# Mutating an antibody Fv against a biotin carboxyl carrier protein

Target sequence: MSTMNAQLPGVFYRRPSPEQDPFIEEGGTVEPGQLVALIEVMKTFNEVKADRSGTISKFLLNEGDEVEAGQGIVEVDEA

Starting heavy and light variable domains: VH: EVQLVESGGGLIQPGGSLRLSCAASGFTLSGEYMSWVRQAPGKGLEWVSVIRYKGETYYADSVKGRFTISRDNSKNTLYLQMSSLRAEDTAVYYCARLWGPIFSYWGQGTMVTVSS VL: DIQMTQSPFTLSASVGDRVTITCRASQSVRRFLNWYQQKPGKAPKLLIYATSNLRSGVPSRFSGSESGTDFTLTISSLQPEDFATYYCQQQYKKRYTFGQGTKVEIK

Predicted complex (target, then binder):
């Protein structure tokens, strides 16, 4: 179990748009480079990509939460 | 299809209490930020309250201490418990689902009239 | 806290006109701004999100832009179904603020 951290400070988004489903749900599997979230930084959406393989066990933030650089955003079960 | 249906509005005297309901369908309410927004007759939109998916709640200053947002996940329903109602609370109350700071889906509203 | 000032409050226009609505935030908070359309007796609906992105199904005659603390909604060629009230909206910290609205009326 490891924590993926935000690289940028801003506002956290789990969906690509107002009407679409989240990029991935808890229990979903991810691979490096896979898009898992967006962070709004200074009026720009910035992509958040997984940096490891595993299963998303828990999102630590959700839509609209403010995030600091280095803050944990998702827990990943790498087993 | 996402749908939000408000109910529970009506005529109430100042100082009274009323509970509004918003039945959600087409999505699981507990995974979302949900909000109440009101509109006094002939006036603009005013944000009232939000509940985050983890259960944290925030309120506009105008209603803080008098209104309580809550939800019942087993019924997929959002609530607004209003108490100590004032004439200035008269409005159509909309239920909304958020994407980040964005009010992406809205119900049709329910009218609350606070009058002697 | 953020205040959102829309201008004009009311706008009279003819079908085919280019319409511009301005929303000014009281301070720059470096956040996106959103626009909603509301027709009489109806709920608002999301029109433009994150300053310039059209919601699915919104015609391309609508556009959004920004410069500093000023945000602009433009309708390039007004259509009969566009006569409505438009609201801007922004979130800062844990509060949500709507502009006063701009009613677009037929001339």
């Amino acid at each position: 179990m490891s924590t993926m951290n935000a690289q940028l400070p801003g506002v956290f988004y789990r969906r690509p748009s107002p009407e679409q489903d989240p990029f991935i749900e808890e229990g979903g599997t991810v691979e490096p480079g896979q898009l898992v979230a967006l962070i709004e930084v200074m009026k720009t959406f910035n992509e958040v990509k997984a940096d490891r393989s595993g299963t998303i066990s828990k999102f630590l933030l959700n839509e609209g939460d403010e995030v600091e650089a280095g803050q944990g955003i998702v827990e990943v079960d790498e087993a | 299809e996402v749908q939000l249906v408000e109910s529970g509005g009506g005529l109430i005297q100042p100082g009274g209490s009323l509970r509004l309901s918003c039945a959600a369908s087409g999505f699981t309410l507990s995974g979302e930020y949900m909000s109440w927004v009101r509109q006094a007759p002939g006036k603009g939109l005013e944000w009232v309250s939000v509940i985050r998916y983890k259960g944290e709640t925030y309120y506009a200053d105008s209603v803080k201490g008098r209104f309580t947002i809550s939800r019942d996940n087993s019924k997929n329903t959002l609530y607004l418990q209003m108490s100590s109602l004032r004439a200035e609370d008269t409005a159509v109350y909309y239920c909304a689902r958020l994407w980040g700071p964005i009010f992406s889906y809205w119900g049709q509203g329910t009218m609350v009239t606070v009058s002697s | 806290d953020i205040q959102m000032t829309q201008s004009p409050f009311t706008l009279s226009a003819s079908v085919g006109d280019r319409v511009t609505i301005t929303c000014r935030a009281s301070q720059s908070v470096r956040r996106f701004l959103n626009w909603y359309q509301q027709k009489p007796g109806k709920a608002p609906k999301l029109l433009i999100y994150a300053t310039s992105n059209l919601r699915s199904g919104v015609p391309s005659r609508f556009s959004g832009s920004e410069s500093g603390t000023d945000f602009t909604l433009t309708i390039s060629s007004l259509q009969p179904e566009d006569f409505a009230t438009y609201y801007c909206q922004q979130q800062y910290k844990k509060r949500y603020t709507f502009g006063q609205g701009t009613k677009v009326e037929i001339k």

The target is the biotin carboxyl carrier protein of acetyl-CoA carboxylase from Actinomycetota. All structures and binding changes here come from a computer model's assessment of predicted interfaces, not from measurement. Residues are numbered sequentially along each chain, without an antibody numbering scheme.

The site spans strands and loops of the target. Its Tyr13, Pro16, Pro18 and Phe45 offer rings to pack against. Target residues Glu40, Met42 and Lys43 face light CDR1, while the stretch from Phe59 to Glu66, rich in acids, faces heavy CDR1 and CDR2. Each round mutates the best design so far, called the incumbent.

## Round 1: light F32Y

Set against the incumbent, the light F32Y variant is predicted to bind far more weakly. Light Phe32, in CDR1, lies against target Glu40, Lys43, Thr44 and Phe45. Tyrosine adds only a hydroxyl, which may be hard to accommodate here, but the variant cannot be placed reliably enough to tell. The starting design stays.

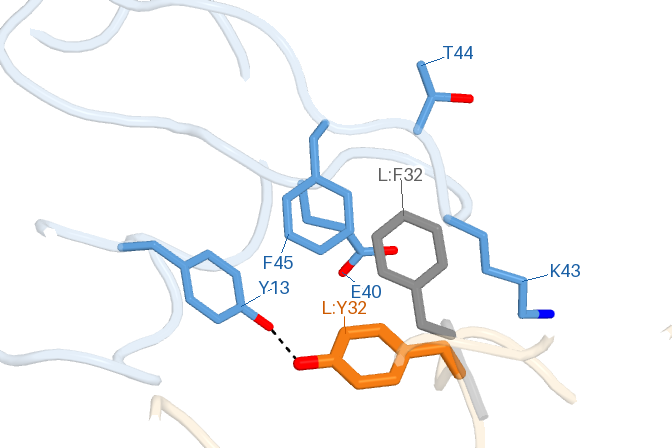
Light F32Y, with the old side chain gray, the new one orange, and target Tyr13, Glu40, Lys43, Thr44 and Phe45 blue. In every panel, a dashed line is a polar contact in that particular model; some don't hold up in repeat predictions, and the text doesn't count them.

## Round 2: heavy Y33R and heavy I102V

With heavy Y33R and I102V installed, the Fv is expected to be a superior binder. In CDR1, heavy Tyr33 rests on target Glu63 and hydrogen-bonds to its backbone and to Asp65. Arginine instead forms a salt bridge with target Asp65 and lies against Gly64, bonding to its backbone. In CDR3, heavy Val102 grazes target Pro18, where isoleucine has no steady contact.

Elsewhere, heavy Trp99 gains a hydrogen bond to the target Ser17 backbone but stops packing against Glu63. Light Arg31 loses its salt bridge to target Glu40, and light Phe32 leaves target Thr44. A positive charge beside the acidic stretch plausibly helps, although the two mutations' effects cannot be separated. Both are carried forward.

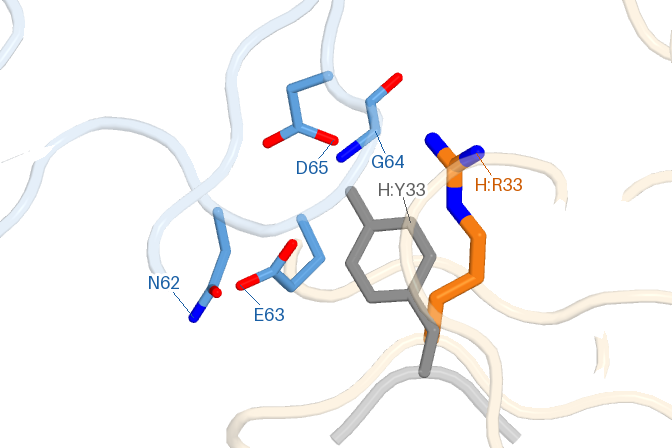
Heavy Y33R beside target Asn62, Glu63, Gly64 and Asp65.

## Round 3: heavy Y53L

Heavy Y53L leaves a large predicted advantage with the incumbent. Heavy Tyr53, in CDR2, covers target Leu61 and Asn62, whereas leucine reaches only Asn62. Hydrogen bonds from heavy Gly31 to target Asn62 and from heavy Arg33 to target Gly64 also disappear, suggesting that the smaller side chain loosens the hold on this loop. A new bond from the light Ser56 backbone to target Glu19 does not appear to compensate. Tyrosine stays.

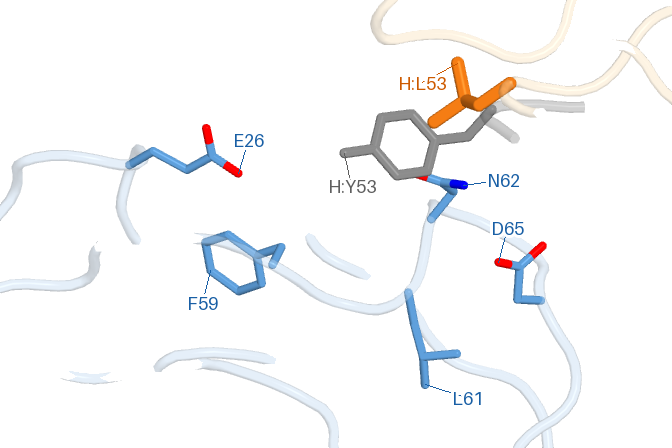
Heavy Y53L with target Glu26, Phe59, Leu61, Asn62 and Asp65.

## Round 4: light Y49T

Modelled binding goes down sharply with light Y49T. Although it belongs to the framework, light Tyr49 presses against target Pro18. Aromatic rings pair well with proline, and threonine is probably too short to substitute, though the variant yields no dependable structure to confirm this. The mutation is dropped.

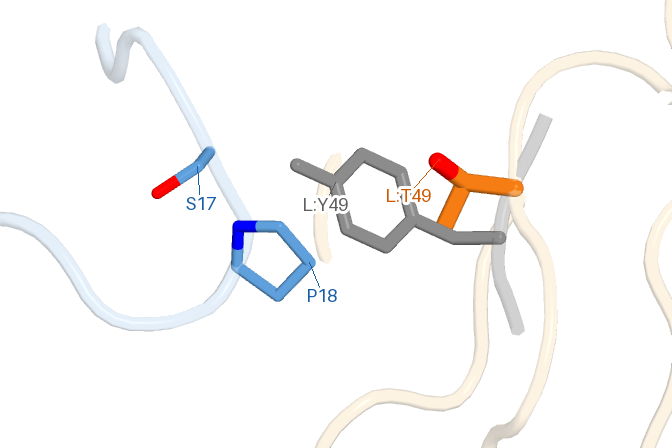
Light Y49T near target Ser17 and Pro18.

## Round 5: heavy W99H

In silico, heavy W99H should greatly lower affinity for the target. Heavy Trp99, in CDR3, nestles among target Tyr13, Arg15, Pro16, Ser17, Pro18 and Phe45, and hydrogen-bonds to Glu63 and the backbones of Arg15 and Ser17. The variant's placement is uncertain, but the smaller, more polar histidine presumably cannot fill the same space. Tryptophan is retained.

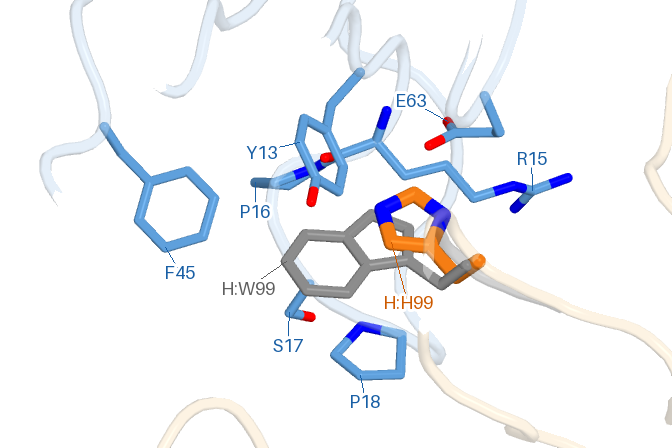
Heavy W99H, laid onto the earlier design's pose, among target Tyr13, Arg15 to Pro18, Phe45 and Glu63.

## Round 6: light R30D

Compared with the incumbent, the light R30D variant is predicted to bind more tightly. Light Arg30, in CDR1, only brushes target Met42 and Lys43, while aspartate settles against Met42. Reversing the charge probably also suits the neighbouring positive Lys43. Light R30D joins the incumbent.

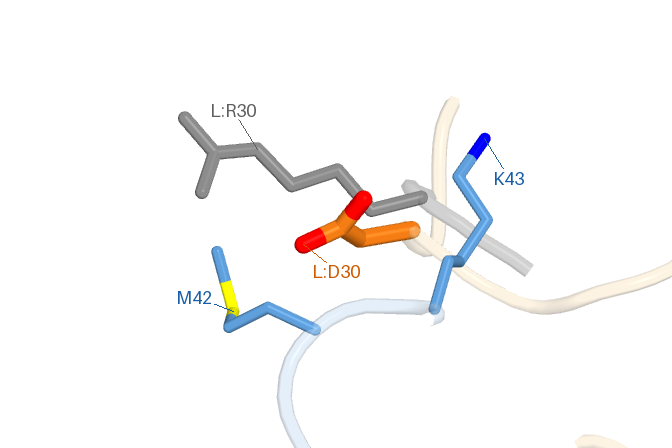
Light R30D beside target Met42 and Lys43.

## Round 7: heavy Y53L

With heavy Y53L installed in the updated incumbent, the model expects an inferior binder. This time tyrosine and leucine both lie against target Asn62, and light Glu66 gains packing with target Lys43, so the contacts do not explain the decline. Tyrosine is kept, having been preferred in both backgrounds.

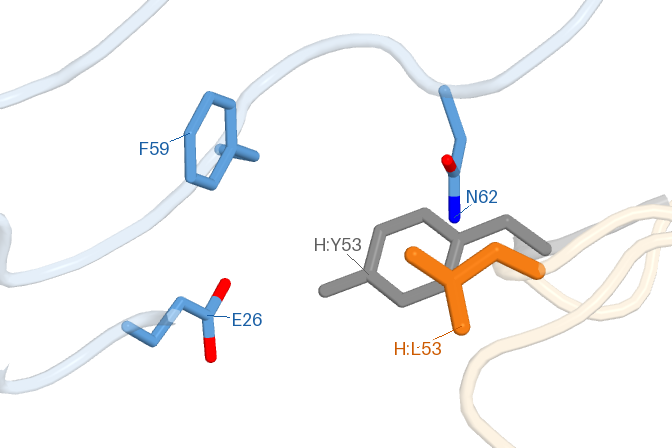
Heavy Y53L with target Glu26, Phe59 and Asn62.

## Round 8: heavy G31N

Heavy G31N against the incumbent is a tie in computed binding. This CDR1 position bonds to target Asn62 through its backbone, which either residue can supply. Heavy Tyr53 picks up contact with target Leu61 and a hydrogen bond to the Phe59 backbone, without evident net benefit. Glycine remains.

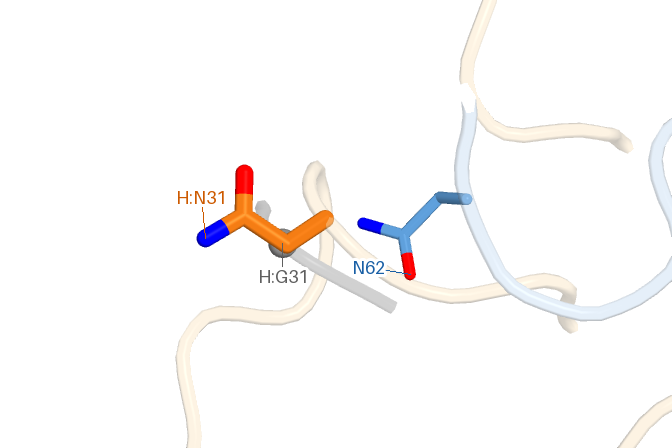
Heavy G31N next to target Asn62.

## Round 9: light F32W

With light F32W, predicted binding goes down. Tryptophan keeps phenylalanine's contacts with target Glu40 and Lys43 but loses Phe45, as does light Ala50. Although heavy Tyr53 gains contact with target Leu61, the bulkier ring seems to spoil the fit around target Phe45. The incumbent stands.

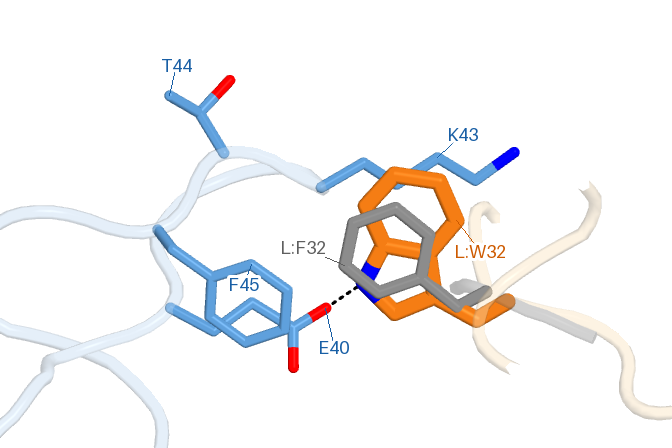
Light F32W with target Glu40, Lys43, Thr44 and Phe45.

## Round 10: light F32E

By computation, light F32E should lower affinity steeply. Glutamate still touches target Lys43, but it sets a negative charge near Glu40, and both it and light Ala50 lack the earlier packing with target Phe45. Repulsion and lost nonpolar contact likely outweigh a new bond from the light Ser56 backbone to target Glu19. The mutation is discarded.

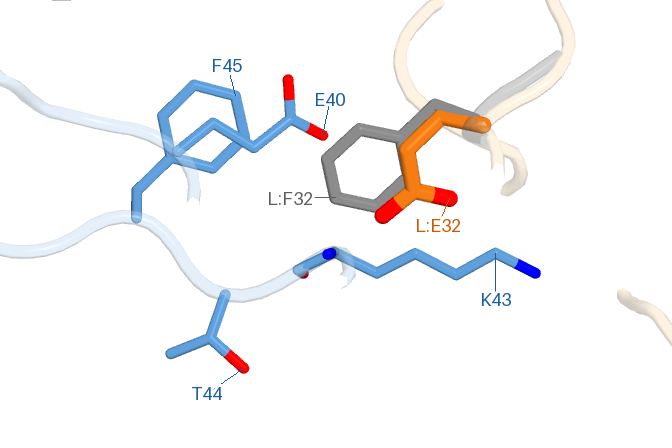
Light F32E with target Glu40, Lys43, Thr44 and Phe45.

## Round 11: light V29N

The light V29N variant and the incumbent are predicted to bind about equally. Neither side chain at this CDR1 position engages the target steadily, which may explain the indifference. Light Glu66 gains packing against target Lys43, but the incumbent is unchanged.

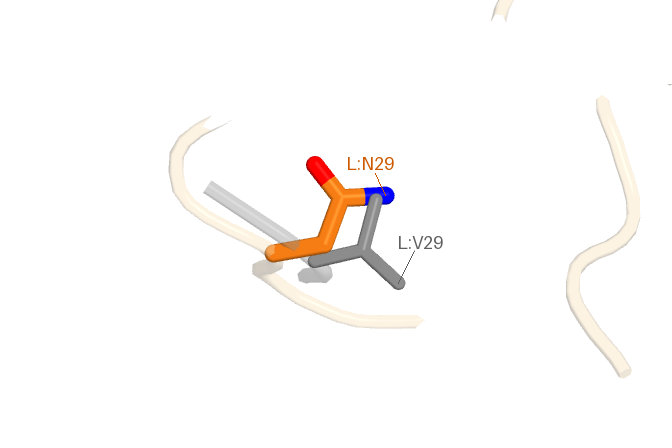
Light V29N, with no target residue close enough to be drawn.

## Round 12: light R31L

Carrying light R31L, the Fv should prove a superior binder according to the model. Light Arg31, in CDR1, skims target Val11 and Lys43, and leucine skims only Lys43, so local contacts explain little. Removing a positive charge near that lysine may help.

Farther away, heavy Tyr53 gains target Leu61 and a bond to the Phe59 backbone, and heavy Trp99 regains packing with target Glu63. Heavy Lys54 loses its bond to the target Leu60 backbone, and light Ala50 parts from target Phe45, suggesting that the Fv resettles slightly. Light R31L is carried forward.

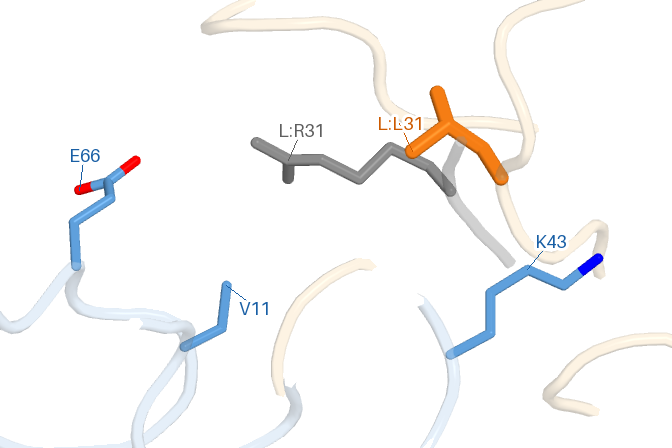
Light R31L with target Val11, Lys43 and Glu66.

## Round 13: light F32Y

Between light F32Y and the present incumbent, predicted binding strongly favors the incumbent. Tyrosine preserves the packing against target Glu40, Lys43 and Phe45 and even adds a hydrogen bond to the Lys43 backbone. These contacts do not account for the loss, though stripping water from the hydroxyl is one possible cost. Phenylalanine stays.

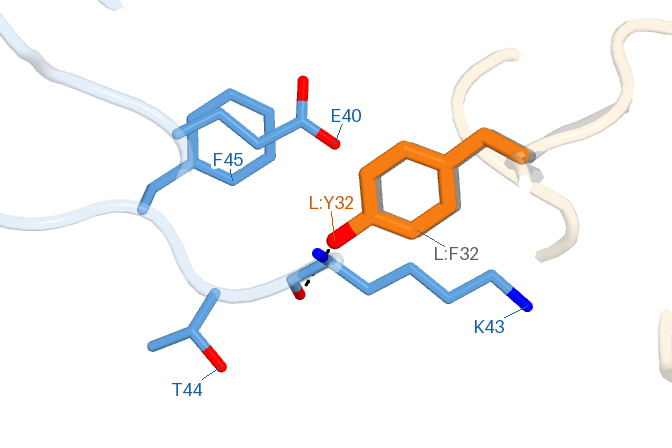
Light F32Y with target Glu40, Lys43, Thr44 and Phe45.

## Round 14: heavy E32D and light D30N

Computed binding falls a long way with heavy E32D and light D30N together. The shorter acid in heavy CDR1 keeps its salt bridge with target Arg15. Light Asp30 by now forms a salt bridge with target Lys43, whereas neutral asparagine merely grazes Met42 and Lys43. Heavy Trp99 also loses packing with target Glu63. The missing charge pair is a plausible cause, but neither mutation is tested alone. Neither is kept.

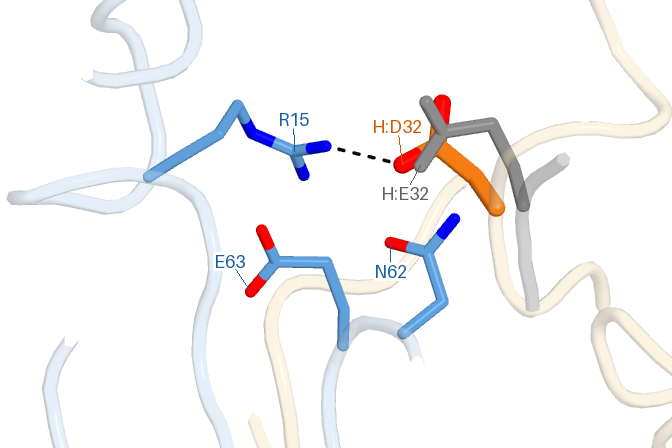
Heavy E32D with target Arg15, Asn62 and Glu63.

## Round 15: light F32M

In the model, light F32M should reduce affinity. Methionine holds target Phe45 but gives up Glu40 and Lys43, and heavy Trp99 loses packing with target Glu63. Light Asp30, the light Leu31 backbone and light Ala50 gain contacts with target Met42, Lys43 and Phe45, respectively. Even so, a flexible chain appears a poor substitute for the flat ring, and the incumbent remains.

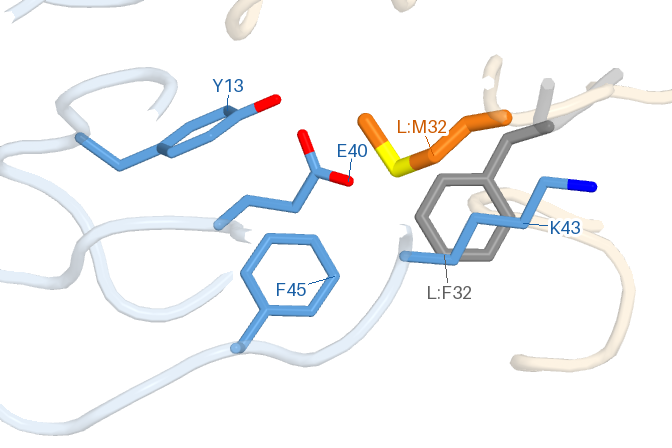
Light F32M with target Tyr13, Glu40, Lys43 and Phe45.

## The design with heavy Y33R and I102V, light R30D and R31L

The best design overall emerges from round 12 and is predicted to bind far better than the starting Fv.

Final sequence: VH: EVQLVESGGGLIQPGGSLRLSCAASGFTLSGERMSWVRQAPGKGLEWVSVIRYKGETYYADSVKGRFTISRDNSKNTLYLQMSSLRAEDTAVYYCARLWGPVFSYWGQGTMVTVSS VL: DIQMTQSPFTLSASVGDRVTITCRASQSVDLFLNWYQQKPGKAPKLLIYATSNLRSGVPSRFSGSESGTDFTLTISSLQPEDFATYYCQQQYKKRYTFGQGTKVEIK

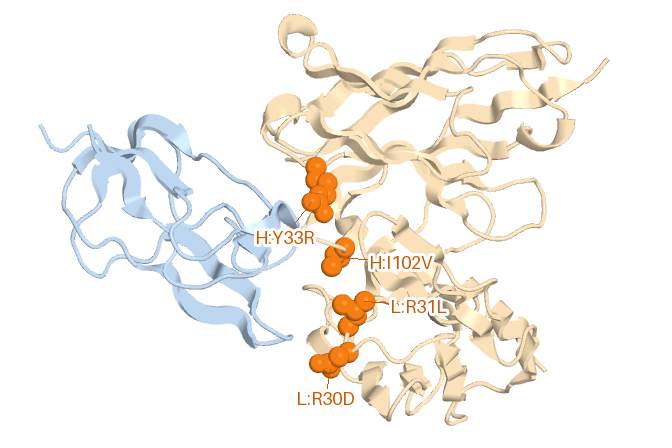
The whole final complex, with the target pale blue, the binder pale orange and side chains that differ from the start as orange spheres.

## What the target wants from a binder

The predictions favor particular aromatic side chains: heavy Trp99 among target Tyr13, Phe45 and the Arg15 to Pro18 loop, light Tyr49 on target Pro18, and heavy Tyr53 over target Leu61 and Asn62. Light position 32 does best with phenylalanine, spanning target Glu40, Lys43 and Phe45.

Around these rings, they favor complementary charges. Heavy Arg33 meets target Asp65, heavy Arg52 and light Lys94 meet target Glu66, light Arg55 meets target Glu19, and heavy Glu32 meets target Arg15. Of these, only heavy Arg33 arises by mutation, and it shares credit with heavy Val102. Near target Lys43, which also pairs with light Glu66, the preference is for aspartate at light 30 and leucine at light 31.

The changes to avoid, on this computed evidence, are arginines at light 30 and 31, smaller residues in place of the aromatic anchors, and tyrosine, tryptophan, glutamate or methionine at light 32.